Engineer: The target is a putative DNA-binding transcriptional regulator from Planctomycetota: MPPSDGTASDGTASDGTASDGTADARTRLLMAAGAVFASRGFNRATVREICGEANVNIASVGYYFGDKLGLYREVIETVRRSREHAFPVPEHSGDEPRYDLFRLVNTLLSRILAKDDGGWETELFLREMQNPTSVFRELVNEFFRPLFDRIRNAVEAIIGQPVPQHVIDQLALSAVGQCLYYRVSSGVVHLLIPADQREQHYDVSSLSHHITAVILASADQAALLKHKRKLTELIESHATSIHDKP

The starting binder is a 69-residue minibinder: MTPSEAQYAYNREYLRHLQRLLRVSRAMERKLARTGAPRLKQRRAANFRRWAERQLAIFLARHPEFLGQ

This is the structural model for those sequences.
């Protein structure tokens, strides 16, 4: 494991003012990499450009991070850690899964909509979602899955009766999908919804309440099955008519 | 080490990480301004510095036991 401090020379710190020393080369690389990966994406970013931005020797990436992928992993980890510390998974209530669901949705939405100075964090996550690297599996398993499992467990408890697993999973993913929509499609929301309405009803708390309420309503199995049956009848009726038409 | 001691050590390591990010970003921002670096580089450094400041503020608000460290 390489040292985390400046025991390694960066090879180019020779301007005569020893104010920042070699101790900061790893951090300069991490900082520069965040900006470059956000603007270029993983594939188009080069070690040469990142090292130039960081004002470090090109060998520094190998020394501190192994390779470009190792550096990218550390950039993603930096953002992940910041979001986990800012918006930790809430503790279990112990006896009220509806409240648990609200807090979990609020946590997820807070993580997704967290302020992003200059857009670099958001750009990194969007690029990773659209063009996954090998880091994607780690991100899903270590960051997303614990929160998703909590949402799934809350949904299961709210339903309160045996159902096929896909019913639970699809409701949980509906909550996740609604949360993601407000980040991924924020431009669409801004064009469709007036600013005064967005100020009044589209803050994290209001959206968390709405999304949770939609899931609570959908968890009523008697109502859900009734709607599904009626919809199936409508679809089959129209599909038969379509197929019979010349 | 107890779970509580482990959590404190983990939080303290994270605090030191944020302080290093902030210190380095401030130094880089000053250097880029002093040397007349391209506006894009200066903007990137400023964005990262503001981000680091925000993370530190959030962390200390959640963990007041680390104020003054």
């Amino acid at each position: 494991m390489p040292p985390s401090d400046g025991t390694a020379s960066d090879g180019t710190a020779s301007d005569g003012t020893a104010s920042d020393g070699t101790a900061d080369a790893r951090t300069r690389l991490l900082m520069a990499a965040g900006a470059v990966f956000a603007s270029r994406g993983f594939n188009r970013a080069t070690v040469r450009e990142i090292c130039g931005e960081a004002n470090v020797n090109i060998a520094s990436v190998g020394y501190y991070f192994g390779d470009k992928l190792g550096l990218y992993r550390e950039v993603i980890e930096t953002v992940r850690r910041s979001r986990e510390h800012a918006f930790p998974v809430p503790e279990h209530s112990g006896d009220e899964p509806r409240y648990d669901l609200f807090r979990l949705v609020n946590t997820l939405l807070s993580r997704i909509l967290a302020k992003d100075d200059g857009g670099w964090e958001t750009e990194l996550f969007l690029r990773e979602m659209q063009n996954p690297t090998s880091v994607f599996r780690e991100l899903v398993n270590e960051f997303f899955r614990p929160l998703f499992d909590r949402i799934r467990n809350a949904v299961e408890a709210i339903i309160g009766q045996p159902v096929p697993q896909h019913v639970i999973d699809q409701l949980a993913l509906s909550a996740v999908g609604q949360c993601l929509y407000y980040r991924v499609s924020s431009g669409v929301v801004h064009l469709l919804i007036p600013a005064d309405q967005r100020e009044q009803h589209y803050d994290v708390s209001s959206l968390s309440h709405h999304i949770t309420a939609v899931i609570l309503a959908s968890a009523d199995q008697a109502a859900l099955l009734k709607h599904k049956r009626k919809l199936t009848e409508l679809i089959e009726s129209h599909a038969t008519s379509i197929h019979d038409k010349p | 080490m107890t779970p509580s001691e482990a959590q404190y050590a983990y939080n303290r390591e994270y605090l030191r990480h944020l302080q290093r990010l902030l210190r380095v970003s401030r130094a880089m921002e000053r250097k880029l301004a002093r040397t007349g670096a391209p506006r894009l580089k200066q903007r990137r450094a400023a964005n990262f510095r503001r981000w680091a400041e925000r993370q530190l503020a959030i962390f200390l608000a959640r963990h007041p036991e680390f104020l003054g460290q």

Where does it sit?

Analyst: Two binder helices lie across a mostly helical site. The target offers nonpolar surface around Met31 and Trp120, along with charged residues including Asp24, Glu53, Arg81 and Asp117. Every structure and outcome here reflects a computed view of the interface, not a lab measurement.

Engineer: Binder Arg20 forms a salt bridge with target Asp24 and rests on Thr27, while binder Lys41 lies against target Glu53. Do p.Arg20Leu and p.Lys41Asn cost us any binding?

Analyst: Yes, predicted binding falls sharply, and the starting design remains the current lead. The mutant has no reliable placement on the target, and either edit could be responsible.

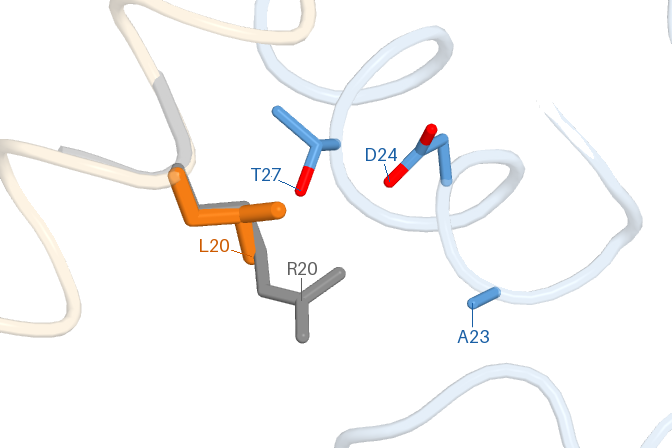
The p.Arg20Leu edit overlaid on the earlier pose, with the old side chain gray, the new one orange and target Ala23, Asp24 and Thr27 blue. Dashes in these pictures mark polar contacts in a single prediction; the text follows the consensus of the predictions, so the two can differ.

Engineer: Should p.Arg20Tyr alone, replacing that same arginine beside target Asp24 and Thr27, be avoided?

Analyst: Yes, modelled binding drops steeply. No dependable pose emerges, but a bulky, rigid ring may fit this polar spot poorly.

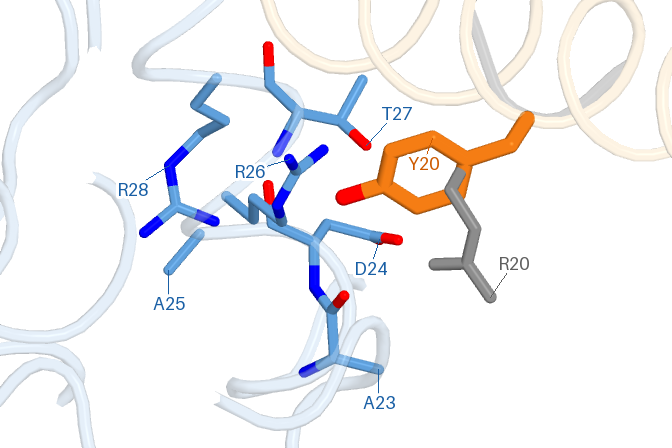
The p.Arg20Tyr edit overlaid on the earlier pose, near target Ala23, Asp24 and Thr27.

Engineer: Binder Tyr10 leans on target His85. After p.Tyr10Asp, does the binder attach better?

Analyst: Yes, it is predicted to attach better, and this mutant becomes the current lead. Asp10 only grazes target His85, so packing doesn't explain the gain. Its negative charge may suit nearby target Arg81.

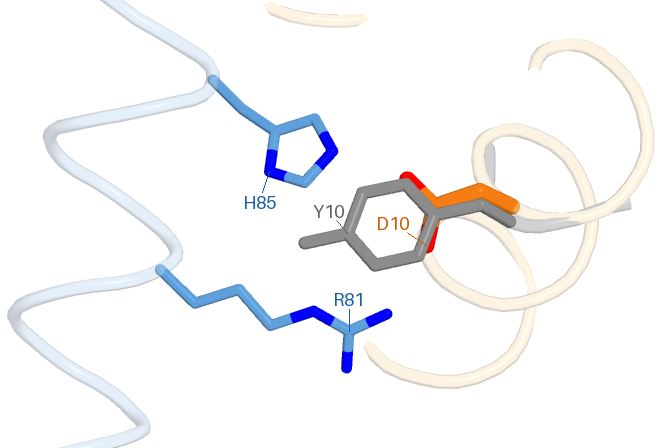
The p.Tyr10Asp edit with target Arg81 and His85.

Engineer: Binder Leu21 skims target Thr27, Leu30 and Thr78; binder Lys31 meets target Asp15; binder Asn47 rests on target Asp117 and Gly118. Should I expect p.Leu21Arg, p.Lys31Arg and p.Asn47His to leave binding intact, or change it?

Analyst: Expect a large change for the worse. The prediction cannot place this mutant with confidence. Putting a charge near the target's nonpolar Leu30 is a plausible cause, though that edit isn't isolated.

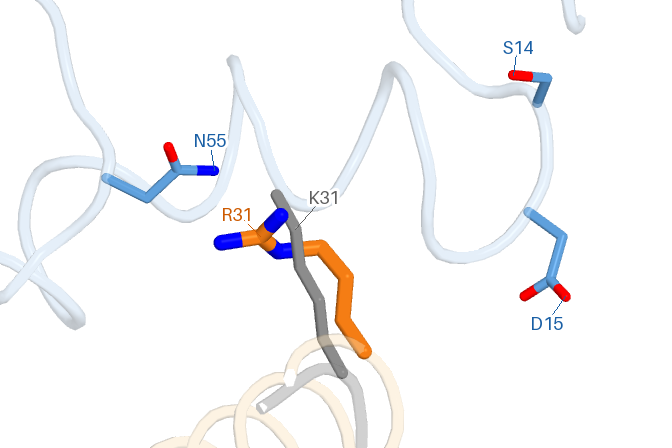
The p.Lys31Arg edit with target Ser14, Asp15 and Asn55.

Engineer: Binder Tyr14 lies against target Arg81 and His85, and binder Arg62 against target Pro88. Would p.Tyr14Asp with p.Arg62Tyr be worth keeping?

Analyst: No, computed binding declines severely, leaving no trustworthy pose. A short aspartate probably cannot replace the broad packing face of Tyr14, but the other edit may contribute.

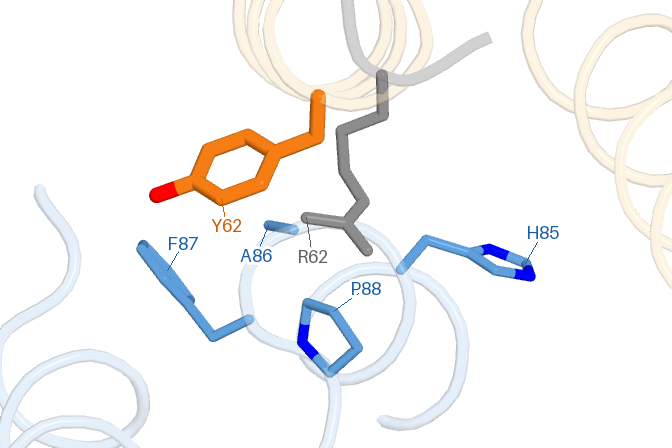
The p.Arg62Tyr edit with target His85, Ala86, Phe87 and Pro88.

Engineer: Binder His17 brushes target Thr78 and Arg81, binder Lys41 meets target Glu53, and binder Gln55 rests on target Ser82. Do p.His17Phe, p.Lys41Arg and p.Gln55Asn cost us anything?

Analyst: No, the mutant gains predicted binding, and all three edits join the current lead. Phe17 settles against target Leu30 and Thr78. Arg41 adds a salt bridge to target Glu53 and a hydrogen bond to its backbone, while Asn55 hardly reaches target Ser82.

Elsewhere, binder Leu21 and Phe48 pick up target Met31 and Gly34 respectively, while binder Met28 and Asn47 let go of target Met31 and Gly118. Better nonpolar packing and charge pairing could both help, but no single edit can take the credit.

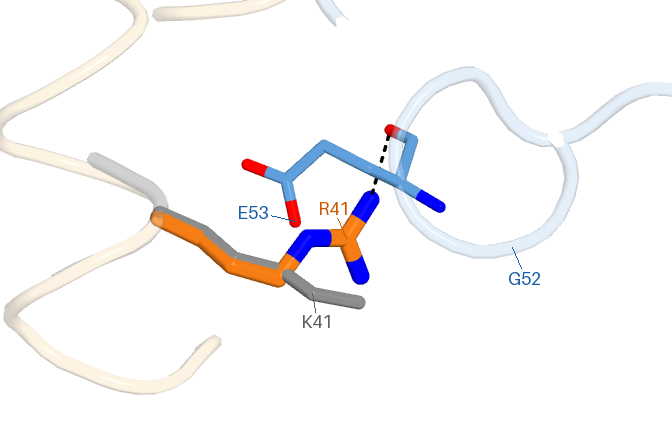
The p.Lys41Arg edit with target Gly52 and Glu53.

Engineer: Binder Asn47 still contacts target Asp117, and binder Phe59 just reaches target His85. Should p.Asn47Ser with p.Phe59Gln be avoided?

Analyst: Yes, predicted binding drops. Ser47 only skims target Asp117 and Gly118. Gln59 stays at the fringe of target His85, which gains a hydrogen bond from binder Asn11. Serine may be too short to cover the target loop, although its effect isn't separated here.

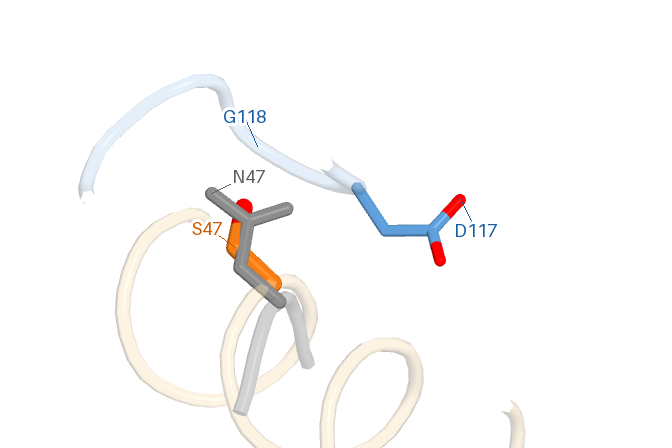
The p.Asn47Ser edit with target Asp117 and Gly118.

Engineer: Binder Arg41 engages both the side chain and backbone of target Glu53, and binder Asn55 grazes target Ser82. After p.Arg41Tyr and p.Asn55His, does the binder attach better?

Analyst: No, it is modelled to attach about as before, so the current lead stays. Tyr41 lies against target Glu53 without the polar bonds, and binder Arg44 loses its hydrogen bond to target Ser39. His55 makes fuller contact with target Ser82, which may offset those losses.

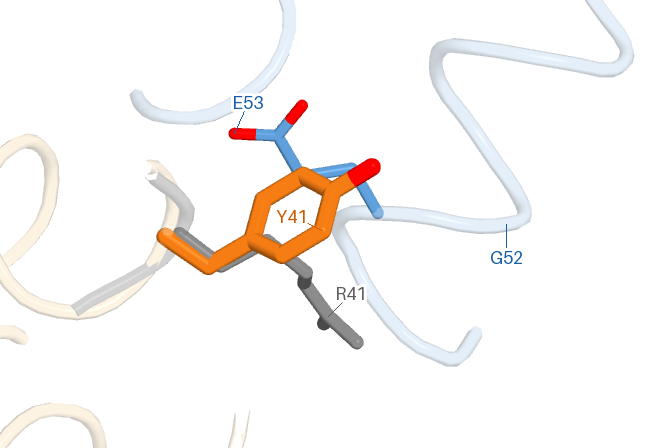
The p.Arg41Tyr edit with target Gly52 and Glu53.

Engineer: Binder Ser25 touches target Met31; binder Phe48 nestles among target Met31, Gly34 and Trp120; binder Asn55 brushes target Ser82. Should I expect p.Ser25Asp, p.Phe48Trp and p.Asn55Asp to preserve binding, or change it?

Analyst: Change it, much for the worse in the prediction. Without a reliable pose the cause is uncertain, but a charge beside target Met31 or a larger ring in that nonpolar patch could disrupt the fit.

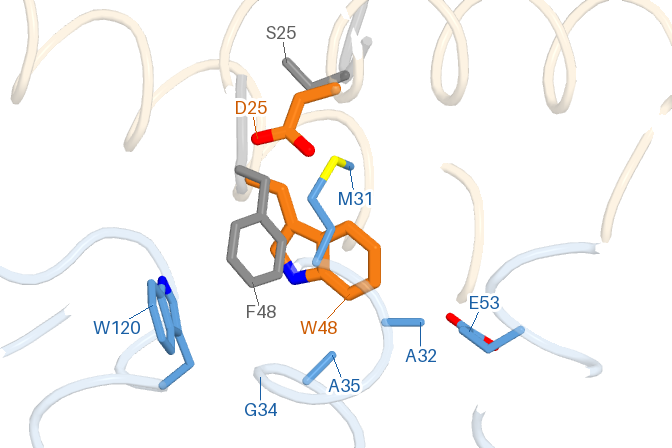
The p.Phe48Trp and p.Ser25Asp edits overlaid on the earlier pose, near target Met31, Gly34 and Trp120.

Engineer: Binder Tyr14 now covers target Arg81, Ser82 and His85, and binder Leu21 meets target Met31. Would p.Tyr14Gln with p.Leu21Lys be worth keeping?

Analyst: No, expected binding declines sharply, and the mutant finds no convincing placement. It gives up an aromatic face and brings a charge to a nonpolar contact. Both positions also change in earlier poor mutants, which suggests they matter without proving it for either.

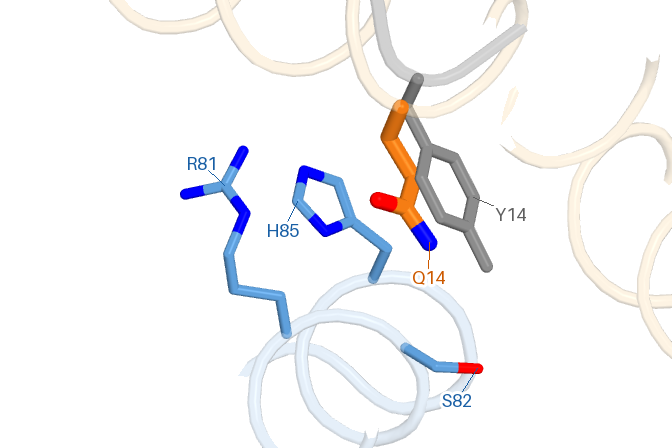
The p.Tyr14Gln edit with target Arg81, Ser82 and His85.

Engineer: Binder Arg44 touches target Ala35, hydrogen-bonds to Ser39 and pairs with Glu53. Binder Phe48 sits against target Met31, Gly34 and Trp120. Do p.Arg44Lys and p.Phe48Asp cost us binding?

Analyst: Yes, a great deal of predicted binding is lost. Lys44 retains only target Ala35, and Asp48 scarcely reaches target Met31 and Trp120. Binder Ser25, Met28 and Arg41 also lose packing. Aspartate likely suits the nonpolar patch badly, and lysine may keep arginine's charge without matching its reach or bonding geometry.

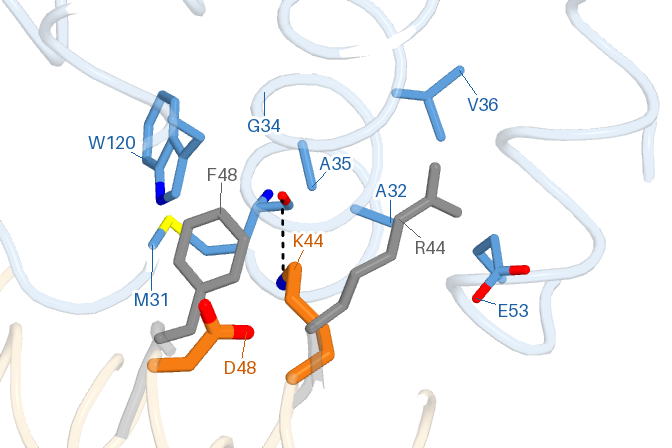
The p.Arg44Lys and p.Phe48Asp edits with target Met31, Ala35, Glu53 and Trp120.

Engineer: Binder Arg20 rests on target Ala23 and Thr27 and forms its salt bridge with Asp24. Should p.Arg20Gln be avoided?

Analyst: Not necessarily; it's predicted to be neutral, and the current lead keeps arginine. Gln20 lies against target Ala23 and hydrogen-bonds to its backbone, while binder Arg54 comes close to the similarly charged target Lys115. The salt bridge therefore looks dispensable: a flexible polar side chain seems to serve where tyrosine doesn't.

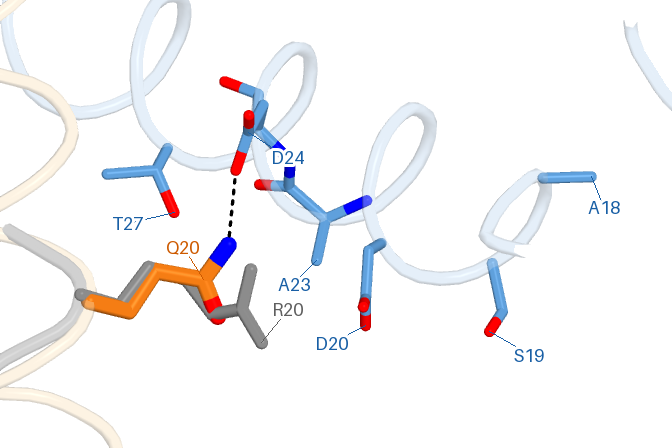
The p.Arg20Gln edit with target Ala23, Asp24 and Thr27.

Engineer: Binder Asp10 grazes target His85, and binder Leu21 contacts target Met31. After p.Asp10Glu and p.Leu21Phe, does the binder attach better?

Analyst: Yes, computed attachment improves, and this mutant becomes the current lead. Glu10 lightly touches target Arg81 and His85, and Phe21 lies on target Met31. Binder Asn47 regains target Gly118, while binder Arg20 and Phe48 lose target Thr27 and Gly34 respectively. Aromatic rings often pack well against methionine, which may explain the gain, though the glutamate could contribute.

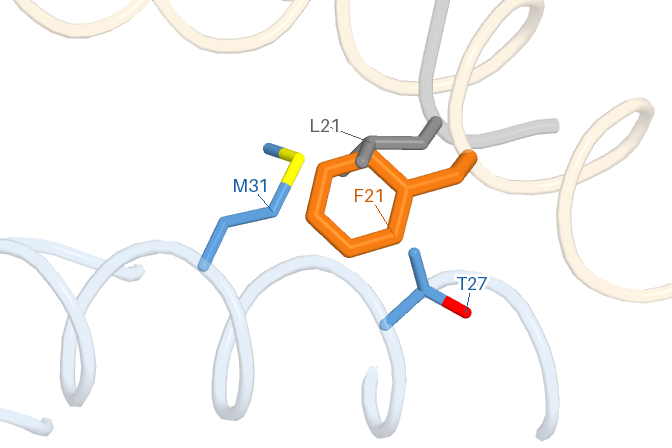
The p.Leu21Phe edit with target Thr27 and Met31.

Engineer: Binder Arg44 engages target Ala35, Ser39 and Glu53. Binder Arg54 pairs with target Asp117 but presses against positively charged target Lys115. Should I expect p.Arg44His and p.Arg54Leu to leave binding intact, or change it?

Analyst: Expect a change for the worse. His44 keeps target Ala35 and hydrogen-bonds to Glu53, while Leu54 only skims target Lys115. The salt bridges at both positions disappear, as does that of binder Arg41. Binder Asn47 loses target Asp117, though binder Arg20 regains target Thr27. Lost charge pairing probably outweighs any relief from repulsion.

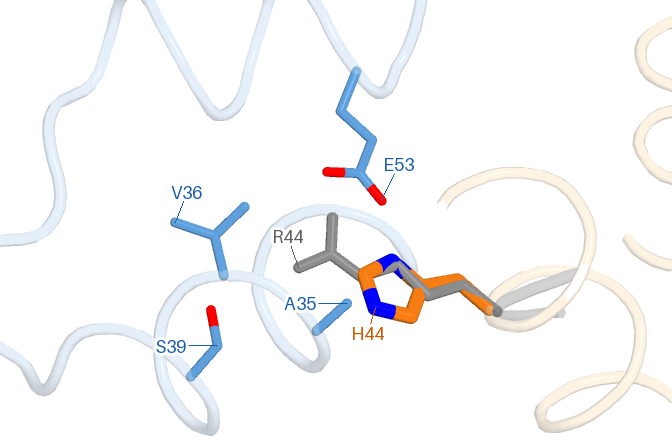
The p.Arg44His edit with target Ala35, Val36, Ser39 and Glu53.

Engineer: Binder Val24 sits among target Asp24, Thr27 and Met31; binder Phe48 meets target Met31, Ala35 and Trp120; binder Arg50 touches target Asp117. Would p.Val24Phe, p.Phe48Ser and p.Arg50Tyr be worth keeping?

Analyst: No, predicted binding declines drastically, with no credible pose. Phenylalanine may crowd the valine's space while serine leaves the nonpolar patch uncovered, but the three effects can't be separated.

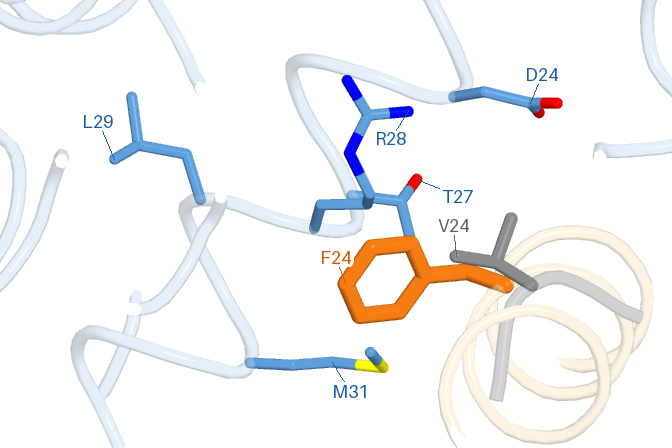
The p.Val24Phe edit overlaid on the earlier pose, near target Asp24, Thr27, Arg28 and Met31.

Engineer: Which design comes out best overall?

Analyst: The one carrying p.Tyr10Glu, p.His17Phe, p.Leu21Phe, p.Lys41Arg and p.Gln55Asn relative to the start. It is predicted to bind far better than the starting design, with a confidently modelled interface.

Its sequence is: MTPSEAQYAENREYLRFLQRFLRVSRAMERKLARTGAPRLRQRRAANFRRWAERNLAIFLARHPEFLGQ

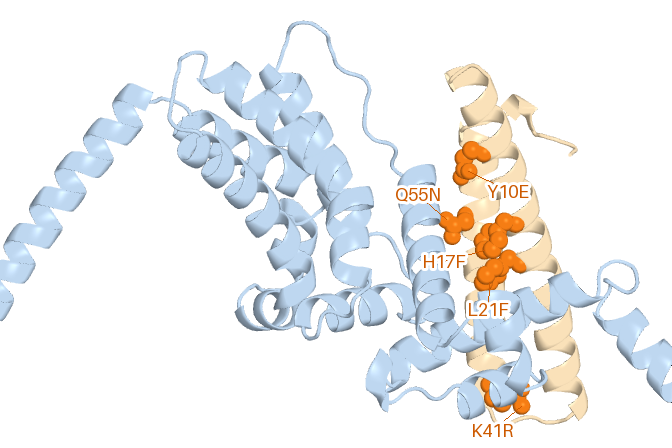
The whole final complex, with the target pale blue, the binder pale orange and side chains that differ from the start as orange spheres.

Engineer: What does this target want from a binder?

Analyst: The predictions favor a nonpolar center: binder Phe21, compact Val24 and Phe48 around target Met31, with binder Phe17 on target Leu30 and Thr78. Binder Tyr14 offers a ring to target Arg81 and His85. Binder Trp51 spans target Thr78, Ser82, Trp120 and Glu121, though no mutant tests it.

Around that center, they favor binder arginines at 44 and 54 facing target Glu53 and Asp117. Binder Arg41 also pairs with target Glu53 but appears more replaceable. An acidic residue suits binder position 10, and a flexible polar one suits position 20.

They disfavor tyrosine at binder position 20. On evidence from combined edits only, they also argue against positive charge at 21, negative charge at 25, extra bulk at 24, a shorter side chain at 47, losing the ring at 14, and replacing Arg44 or Phe48.